Q: A single tyrosine, set in a helix, is the only aromatic residue at this site on a bacterial heavy-metal-associated domain-containing protein. The binder is a nanobody, and each chain is numbered sequentially, without an antibody scheme.

Target: MKELEIGVNGMNCGHCKMAVENELKDLSGVSNAEVSLEEKKVTVSLEDESLSVDKLYEAIEEAGFEPVK

Starting nanobody: QVQLVESGGGSVQAGGSLRLSCAASGTLLSDKDTGWFRQAPGKEREGVAALLLGVNIKYYADSVKGRFTVSLDNAKNTVYLQMNSLKPEDTALYYCAARPLTNDIRVTEERFDYWGQGTQVTVSA

How do they meet?

A: Every structure and ranking here comes from computation, with no affinity measured. The binder's K58, Y60 and D62 form backbone hydrogen bonds with the target's E5, E3 and M1, like neighbouring strands in a sheet. Beside them, CDR2 and CDR3 cover a hydrophobic patch of target L4, I6 and V53, near that tyrosine, Y57.

Q: The first candidate changes CDR2 of the binder: I to L at position 57 and Y to D at position 59. How does it fare?

A: It ranks far lower, with no reliable pose. Binder I57 originally sits against target L4, I6 and V53, while Y59 covers target K2 and L4 and hydrogen-bonds to E49. Leucine branches differently, and aspartate brings negative charge near E49, so either could be responsible.

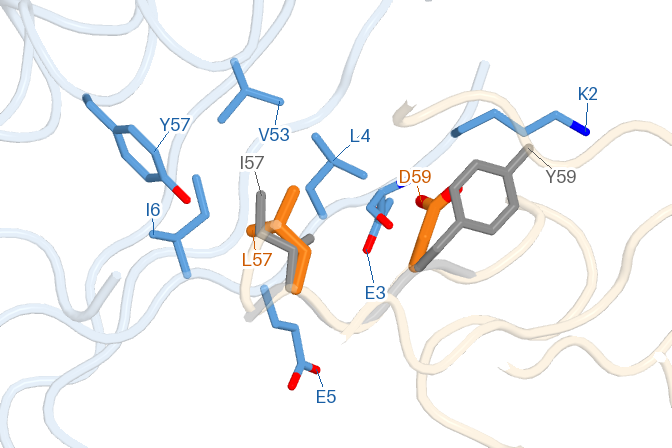
I to L at position 57 and Y to D at position 59, overlaid on the earlier pose, with old side chains gray, new ones orange and target residues, including L4 and V53, blue. These views use one predicted model apiece and draw its polar contacts as dashes; the discussion ignores those that don't recur across predictions.

Q: What about I to A at position 57 alone?

A: Computed binding drops sharply, and the placement becomes uncertain. A methyl group probably cannot fill the space isoleucine occupies among target L4, I6 and V53.

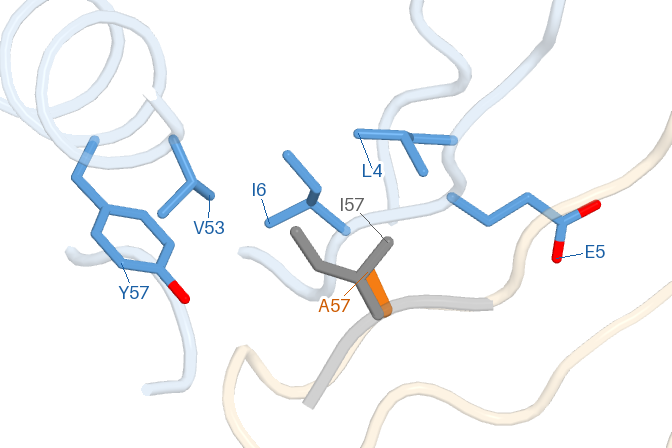
I to A at position 57, with target L4, I6 and V53.

Q: Still in CDR2, what follows from V to I at position 55 with K to L at position 58?

A: The pair is predicted to be strongly deleterious, leaving no dependable complex. Binder V55 starts against target V53, with a backbone hydrogen bond to target Y57. Binder K58 pairs with target E5 through its backbone, which leucine could also do. Extra bulk at 55 is one suspect, but the effects are not separated.

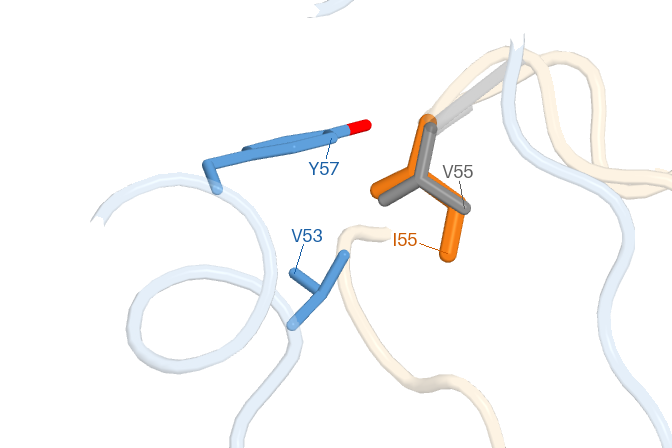
V to I at position 55, with target V53 and Y57.

Q: And Y to F at position 59 with, in CDR3, I to P at position 105?

A: Predicted binding is much weaker, and the pose is unreliable. Phenylalanine lacks the hydroxyl for bonding to target E49. Proline constrains the loop and removes the isoleucine that lies on target L4 and V53. Either or both may matter.

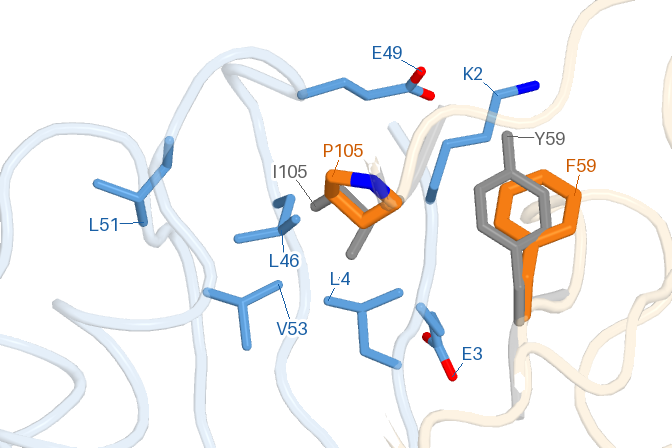
I to P at position 105 and Y to F at position 59, overlaid on the earlier pose near target L4, E49 and V53.

Q: How about D to N at position 31, in CDR1, and N to V at position 56, in CDR2?

A: This candidate ranks much lower and finds no convincing placement. Binder D31 has no lasting target contact, whereas N56 hydrogen-bonds to the backbone of target V68. Valine's side chain cannot do that, though an indirect effect from CDR1 remains possible.

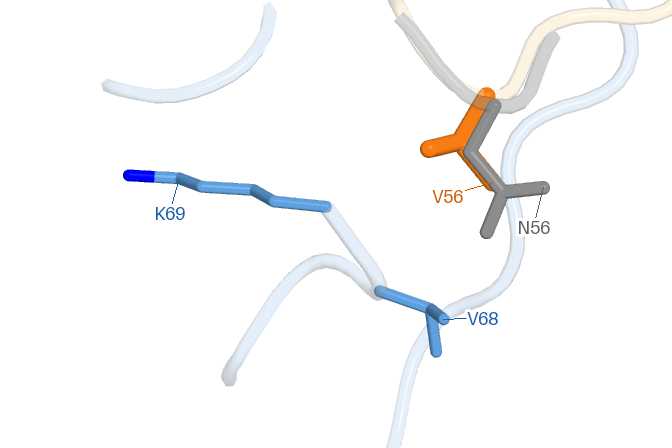
N to V at position 56, overlaid on the earlier pose near target V68 and K69.

Q: What does N to H at position 56 do?

A: Computed binding goes down steeply, without a trustworthy pose. Histidine can form hydrogen bonds, but its larger ring may not meet the backbone of target V68 as asparagine does.

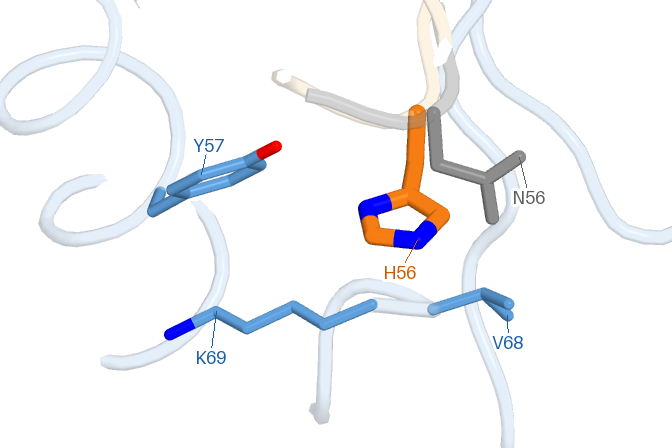
N to H at position 56, with target Y57, V68 and K69.

Q: Take V to M at position 55 with I to Y at position 105. What happens?

A: The design ranks far below the running best, with its docking uncertain. Both original side chains touch target V53, and both replacements are larger. Crowding is plausible, though neither can be singled out.

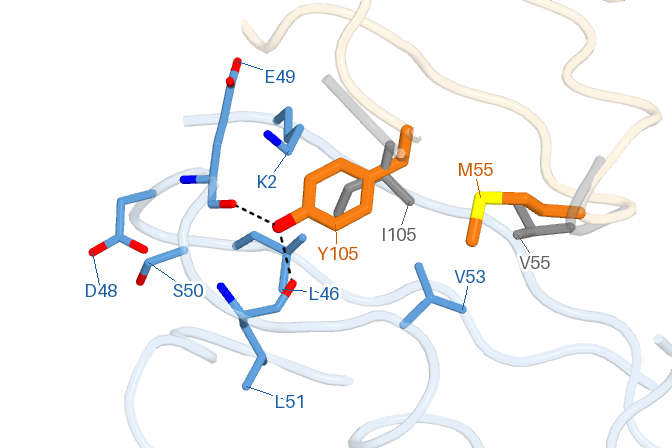
I to Y at position 105 and V to M at position 55, with target E49, L51 and V53.

Q: And V to L at position 55 by itself?

A: It is predicted to be highly deleterious, again with no settled pose. Every replacement tried here is larger than valine, suggesting that this arrangement leaves little room beside target V53 and Y57.

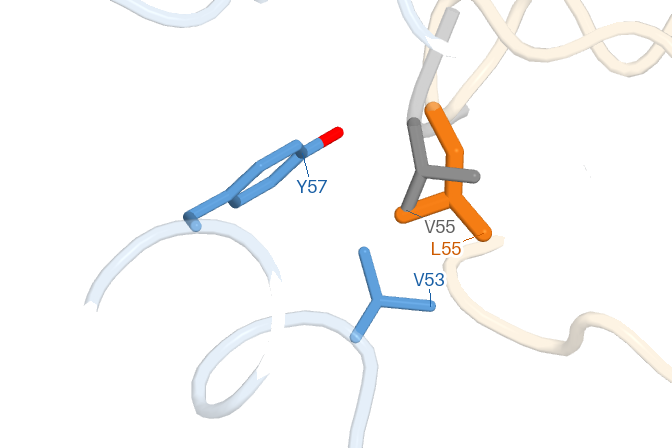
V to L at position 55, with target V53 and Y57.

Q: What comes of N to G at position 56?

A: Predicted binding is far weaker, and no clear complex emerges. Glycine removes the side chain that bonds to target V68 and may loosen the loop. With valine and histidine also faring poorly, asparagine's particular size and polarity seem to matter.

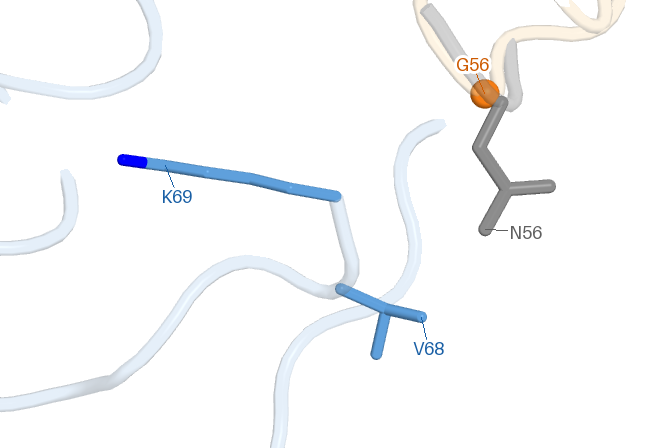
N to G at position 56, overlaid on the earlier pose near target V68 and K69.

Q: What about L to D at position 53 and Y to I at position 59, both in CDR2?

A: Computed binding goes up, and this becomes the running best. Binder L53 has no consistent contact, but D53 rests against target Y57 and hydrogen-bonds to it, a natural pairing of carboxylate and tyrosine hydroxyl. Binder I59 touches target M1 and L4, giving up K2 and the bond to E49.

The surroundings shift too. Binder I57 reaches target Y57, D62 touches target K2, and N103 gains a backbone hydrogen bond with target V53. Binder V55 loses both its contacts, and Y60 leaves target E5. The aspartate is an appealing explanation, but the replacements come together, and both carry forward.

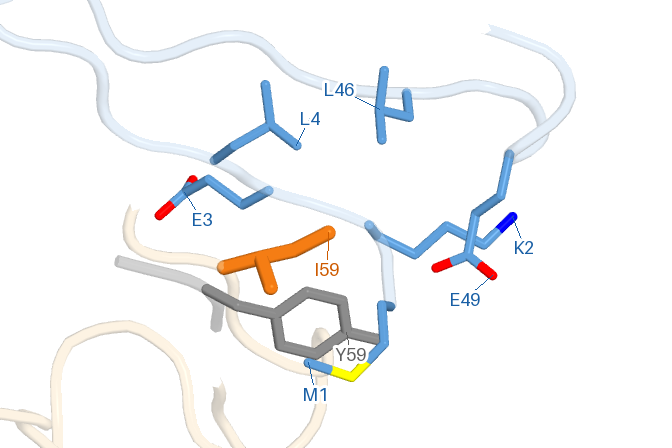
Y to I at position 59, with target M1, L4 and E49.

Q: On that design, how do I to V at position 57 and, in CDR3, R to Y at position 106 fare?

A: They rank much lower, with no credible pose. Valine shortens a side chain now touching target L4, I6, V53 and Y57. Tyrosine removes the positive charge lying against target E49. Both losses could contribute.

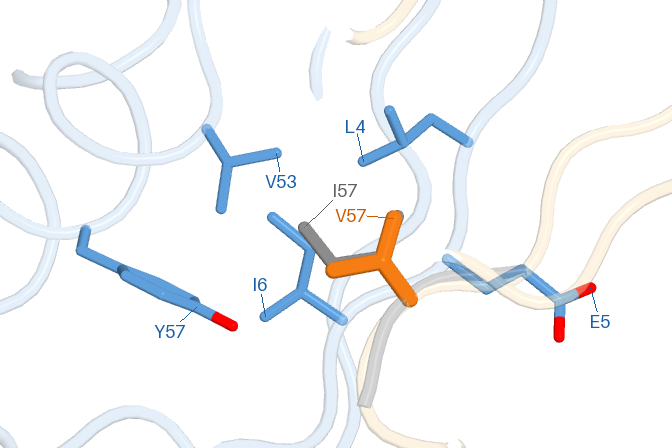
I to V at position 57, with target L4, I6, V53 and Y57.

Q: What is the effect of N to R at position 103, in CDR3?

A: Predicted binding is weaker. Binder N103 lies against target D54 and hydrogen-bonds to its side chain and to the backbone of V53 and D54. Arginine keeps the backbone-to-backbone bond with V53, leans on that residue and forms a salt bridge with D54, but loses the other bonds to the backbone. A compact amide apparently suits the start of this helix better than a long, charged side chain.

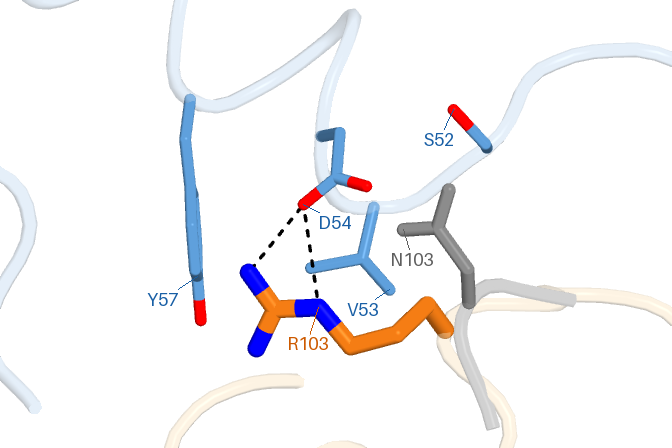
N to R at position 103, with target V53 and D54.

Q: And I to V at position 57 with K to N at position 58?

A: Computed binding falls a long way. Binder V57 still touches target L4, I6 and Y57 but misses V53, while N58 keeps the backbone bond with target E5. The lost hydrophobic contact fits the other results at 57, although removing lysine's charge may also count.

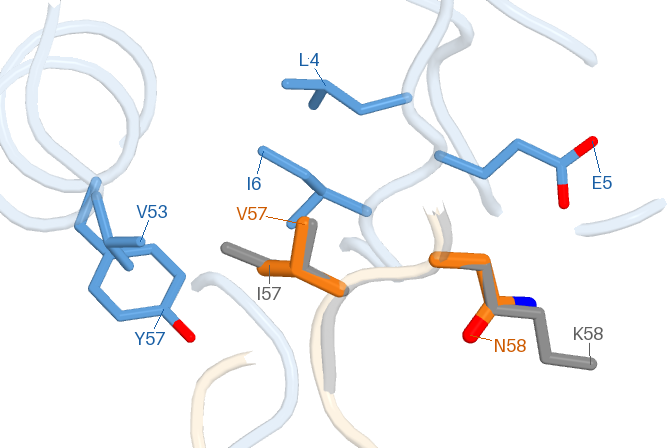
I to V at position 57 and K to N at position 58, with target L4, E5, I6 and V53.

Q: How about N to V at position 103 with R to Y at position 106?

A: Together they are predicted to be very deleterious, and the placement is doubtful. Valine cannot reproduce asparagine's side-chain hydrogen bonds around target D54, and tyrosine again removes the charge beside target E49. Their shares are unknown.

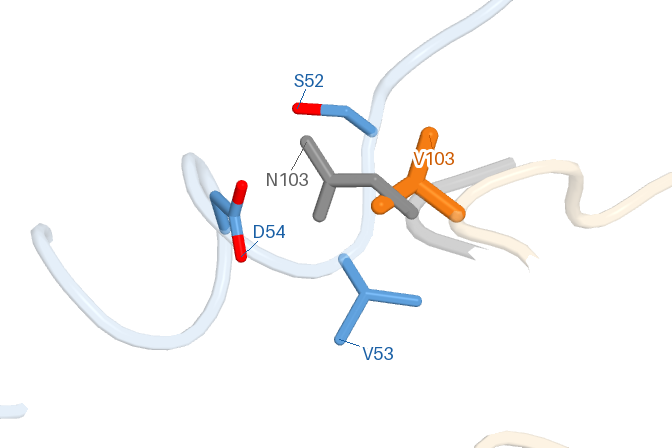
N to V at position 103, with target S52, V53 and D54.

Q: What follows from D to Y at position 53 and I to W at position 105?

A: This ranks far lower, lacking a reliable pose. Tyrosine displaces the carboxylate bonded to target Y57, and tryptophan puts a broad ring where isoleucine fits against target E49, L51 and V53. Lost bonding or crowding could explain it.

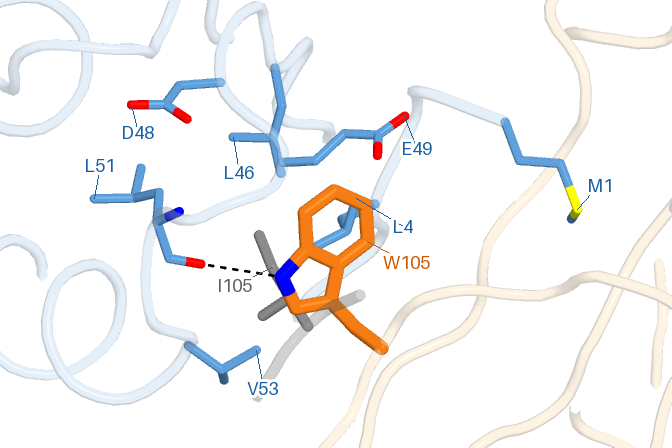
I to W at position 105, with target E49, L51 and V53.

Q: And R to L at position 106 alone?

A: Computed binding goes down. Leucine still lies against target E49, so contact alone seems insufficient. Arginine's positive charge probably suits this acidic neighbour, even without a modelled salt bridge.

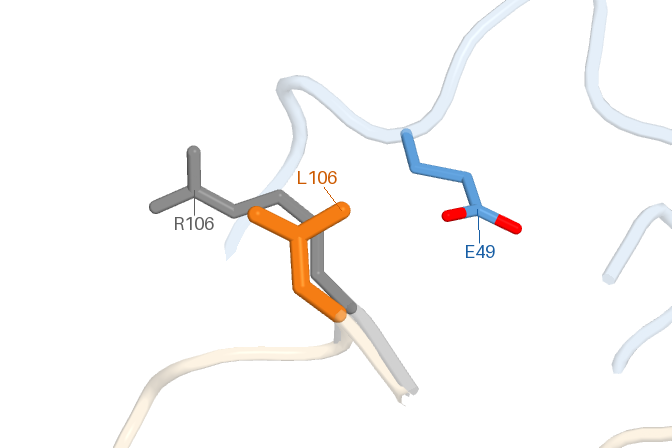
R to L at position 106, with target E49.

Q: In CDR1, what does L to S at position 29 do?

A: It is predicted to be beneficial and joins the running best. Neither leucine nor serine holds a contact with the target. Binder D53 now also touches target V53, so the effect may be indirect, but the contacts do not really explain it.

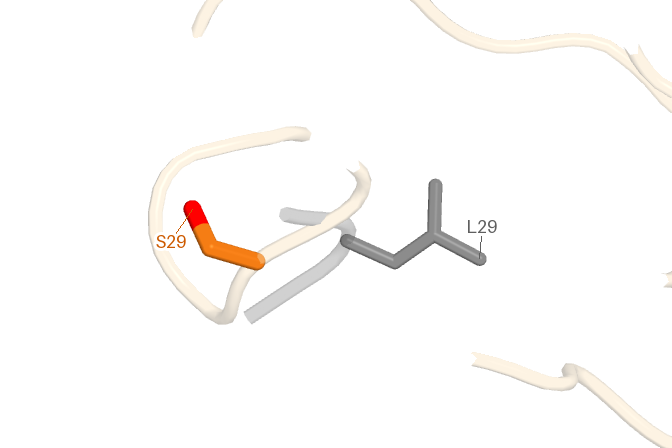
L to S at position 29, with no target residue close enough to be drawn.

Q: What about N to G at position 56 with N to T at position 103?

A: Predicted binding is much weaker, with no firm pose. Binder N56 by now rests on target K69, and glycine has no side chain to put there. Threonine is polar but may be too short for asparagine's bonds around target D54. Glycine fares poorly alone in the starting design, so threonine's part is unclear.

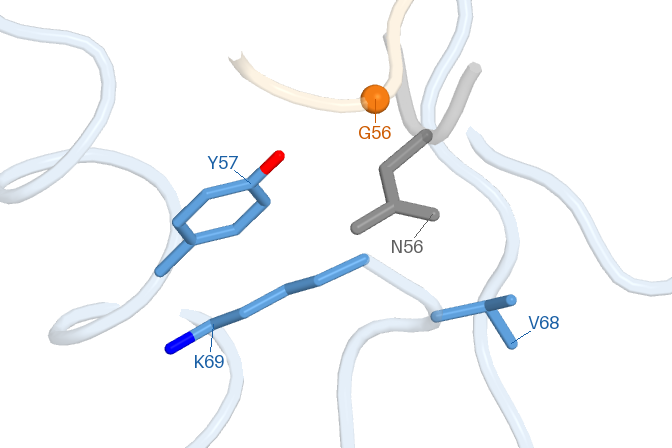
N to G at position 56, with target V68 and K69.

Q: And I to Y at position 59 with, in CDR3, D to E at position 104?

A: The candidate ranks higher, and both replacements are kept. Binder I59 touches target K2 and L4; the restored tyrosine keeps those contacts, lies against E49 and hydrogen-bonds to it. Binder D104 has no stable contact, and E104 only grazes target V53. Elsewhere, binder Y60 regains target E5 and I105 regains target L4, while D62 sits near the like-charged target E3. Tyrosine offers the more visible explanation, but its effect is not isolated.

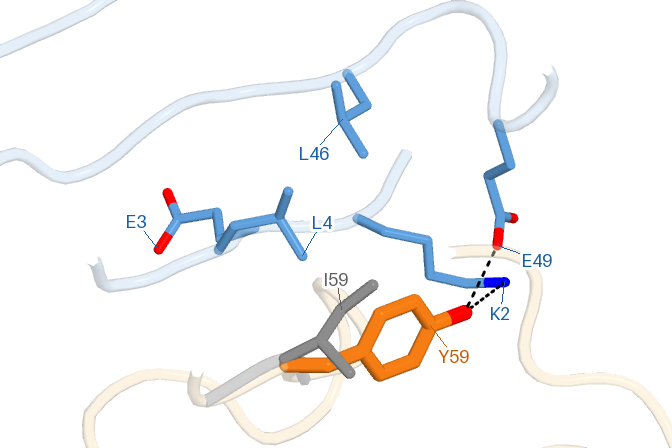
I to Y at position 59, with target K2, L4 and E49.

Q: Which design is best overall?

A: That last one, which ranks far above the start and has a confidently predicted interface. It carries L to S at position 29, L to D at position 53 and D to E at position 104, with tyrosine back at 59.

Final nanobody: QVQLVESGGGSVQAGGSLRLSCAASGTLSSDKDTGWFRQAPGKEREGVAALLDGVNIKYYADSVKGRFTVSLDNAKNTVYLQMNSLKPEDTALYYCAARPLTNEIRVTEERFDYWGQGTQVTVSA

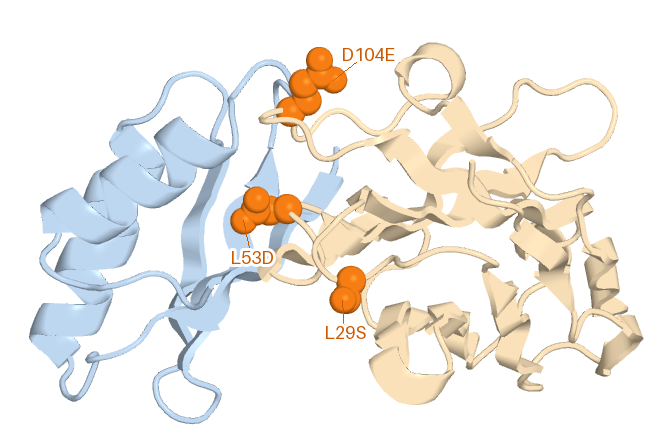
The whole final complex, with the target pale blue, the binder pale orange and side chains that differ from the start as orange spheres.

Q: What does this target want from a binder?

A: The predictions favor backbone pairing from binder positions 58, 60 and 62 to target E5, E3 and M1, accompanied by a salt bridge from binder K65 to E3. They also favor isoleucines at 57 and 105 over the hydrophobic patch. Binder I57 covers target L4, I6, V53 and Y57, while I105 reaches target L4, L46, E49, L51, V53 and L56.

Around these, the preferred binder side chains are aspartate at 53 for target Y57, asparagine at 56 beside target K69, asparagine at 103 for target V53 and D54, and tyrosine at 59 and arginine at 106 for target E49. Serine at 29 helps for unclear reasons.

The predictions argue against shrinking binder position 57, enlarging 55 in the starting arrangement, replacing either asparagine or removing the charge at 106. Proline and aromatic rings at 105 also look unpromising, though they appear only alongside other replacements.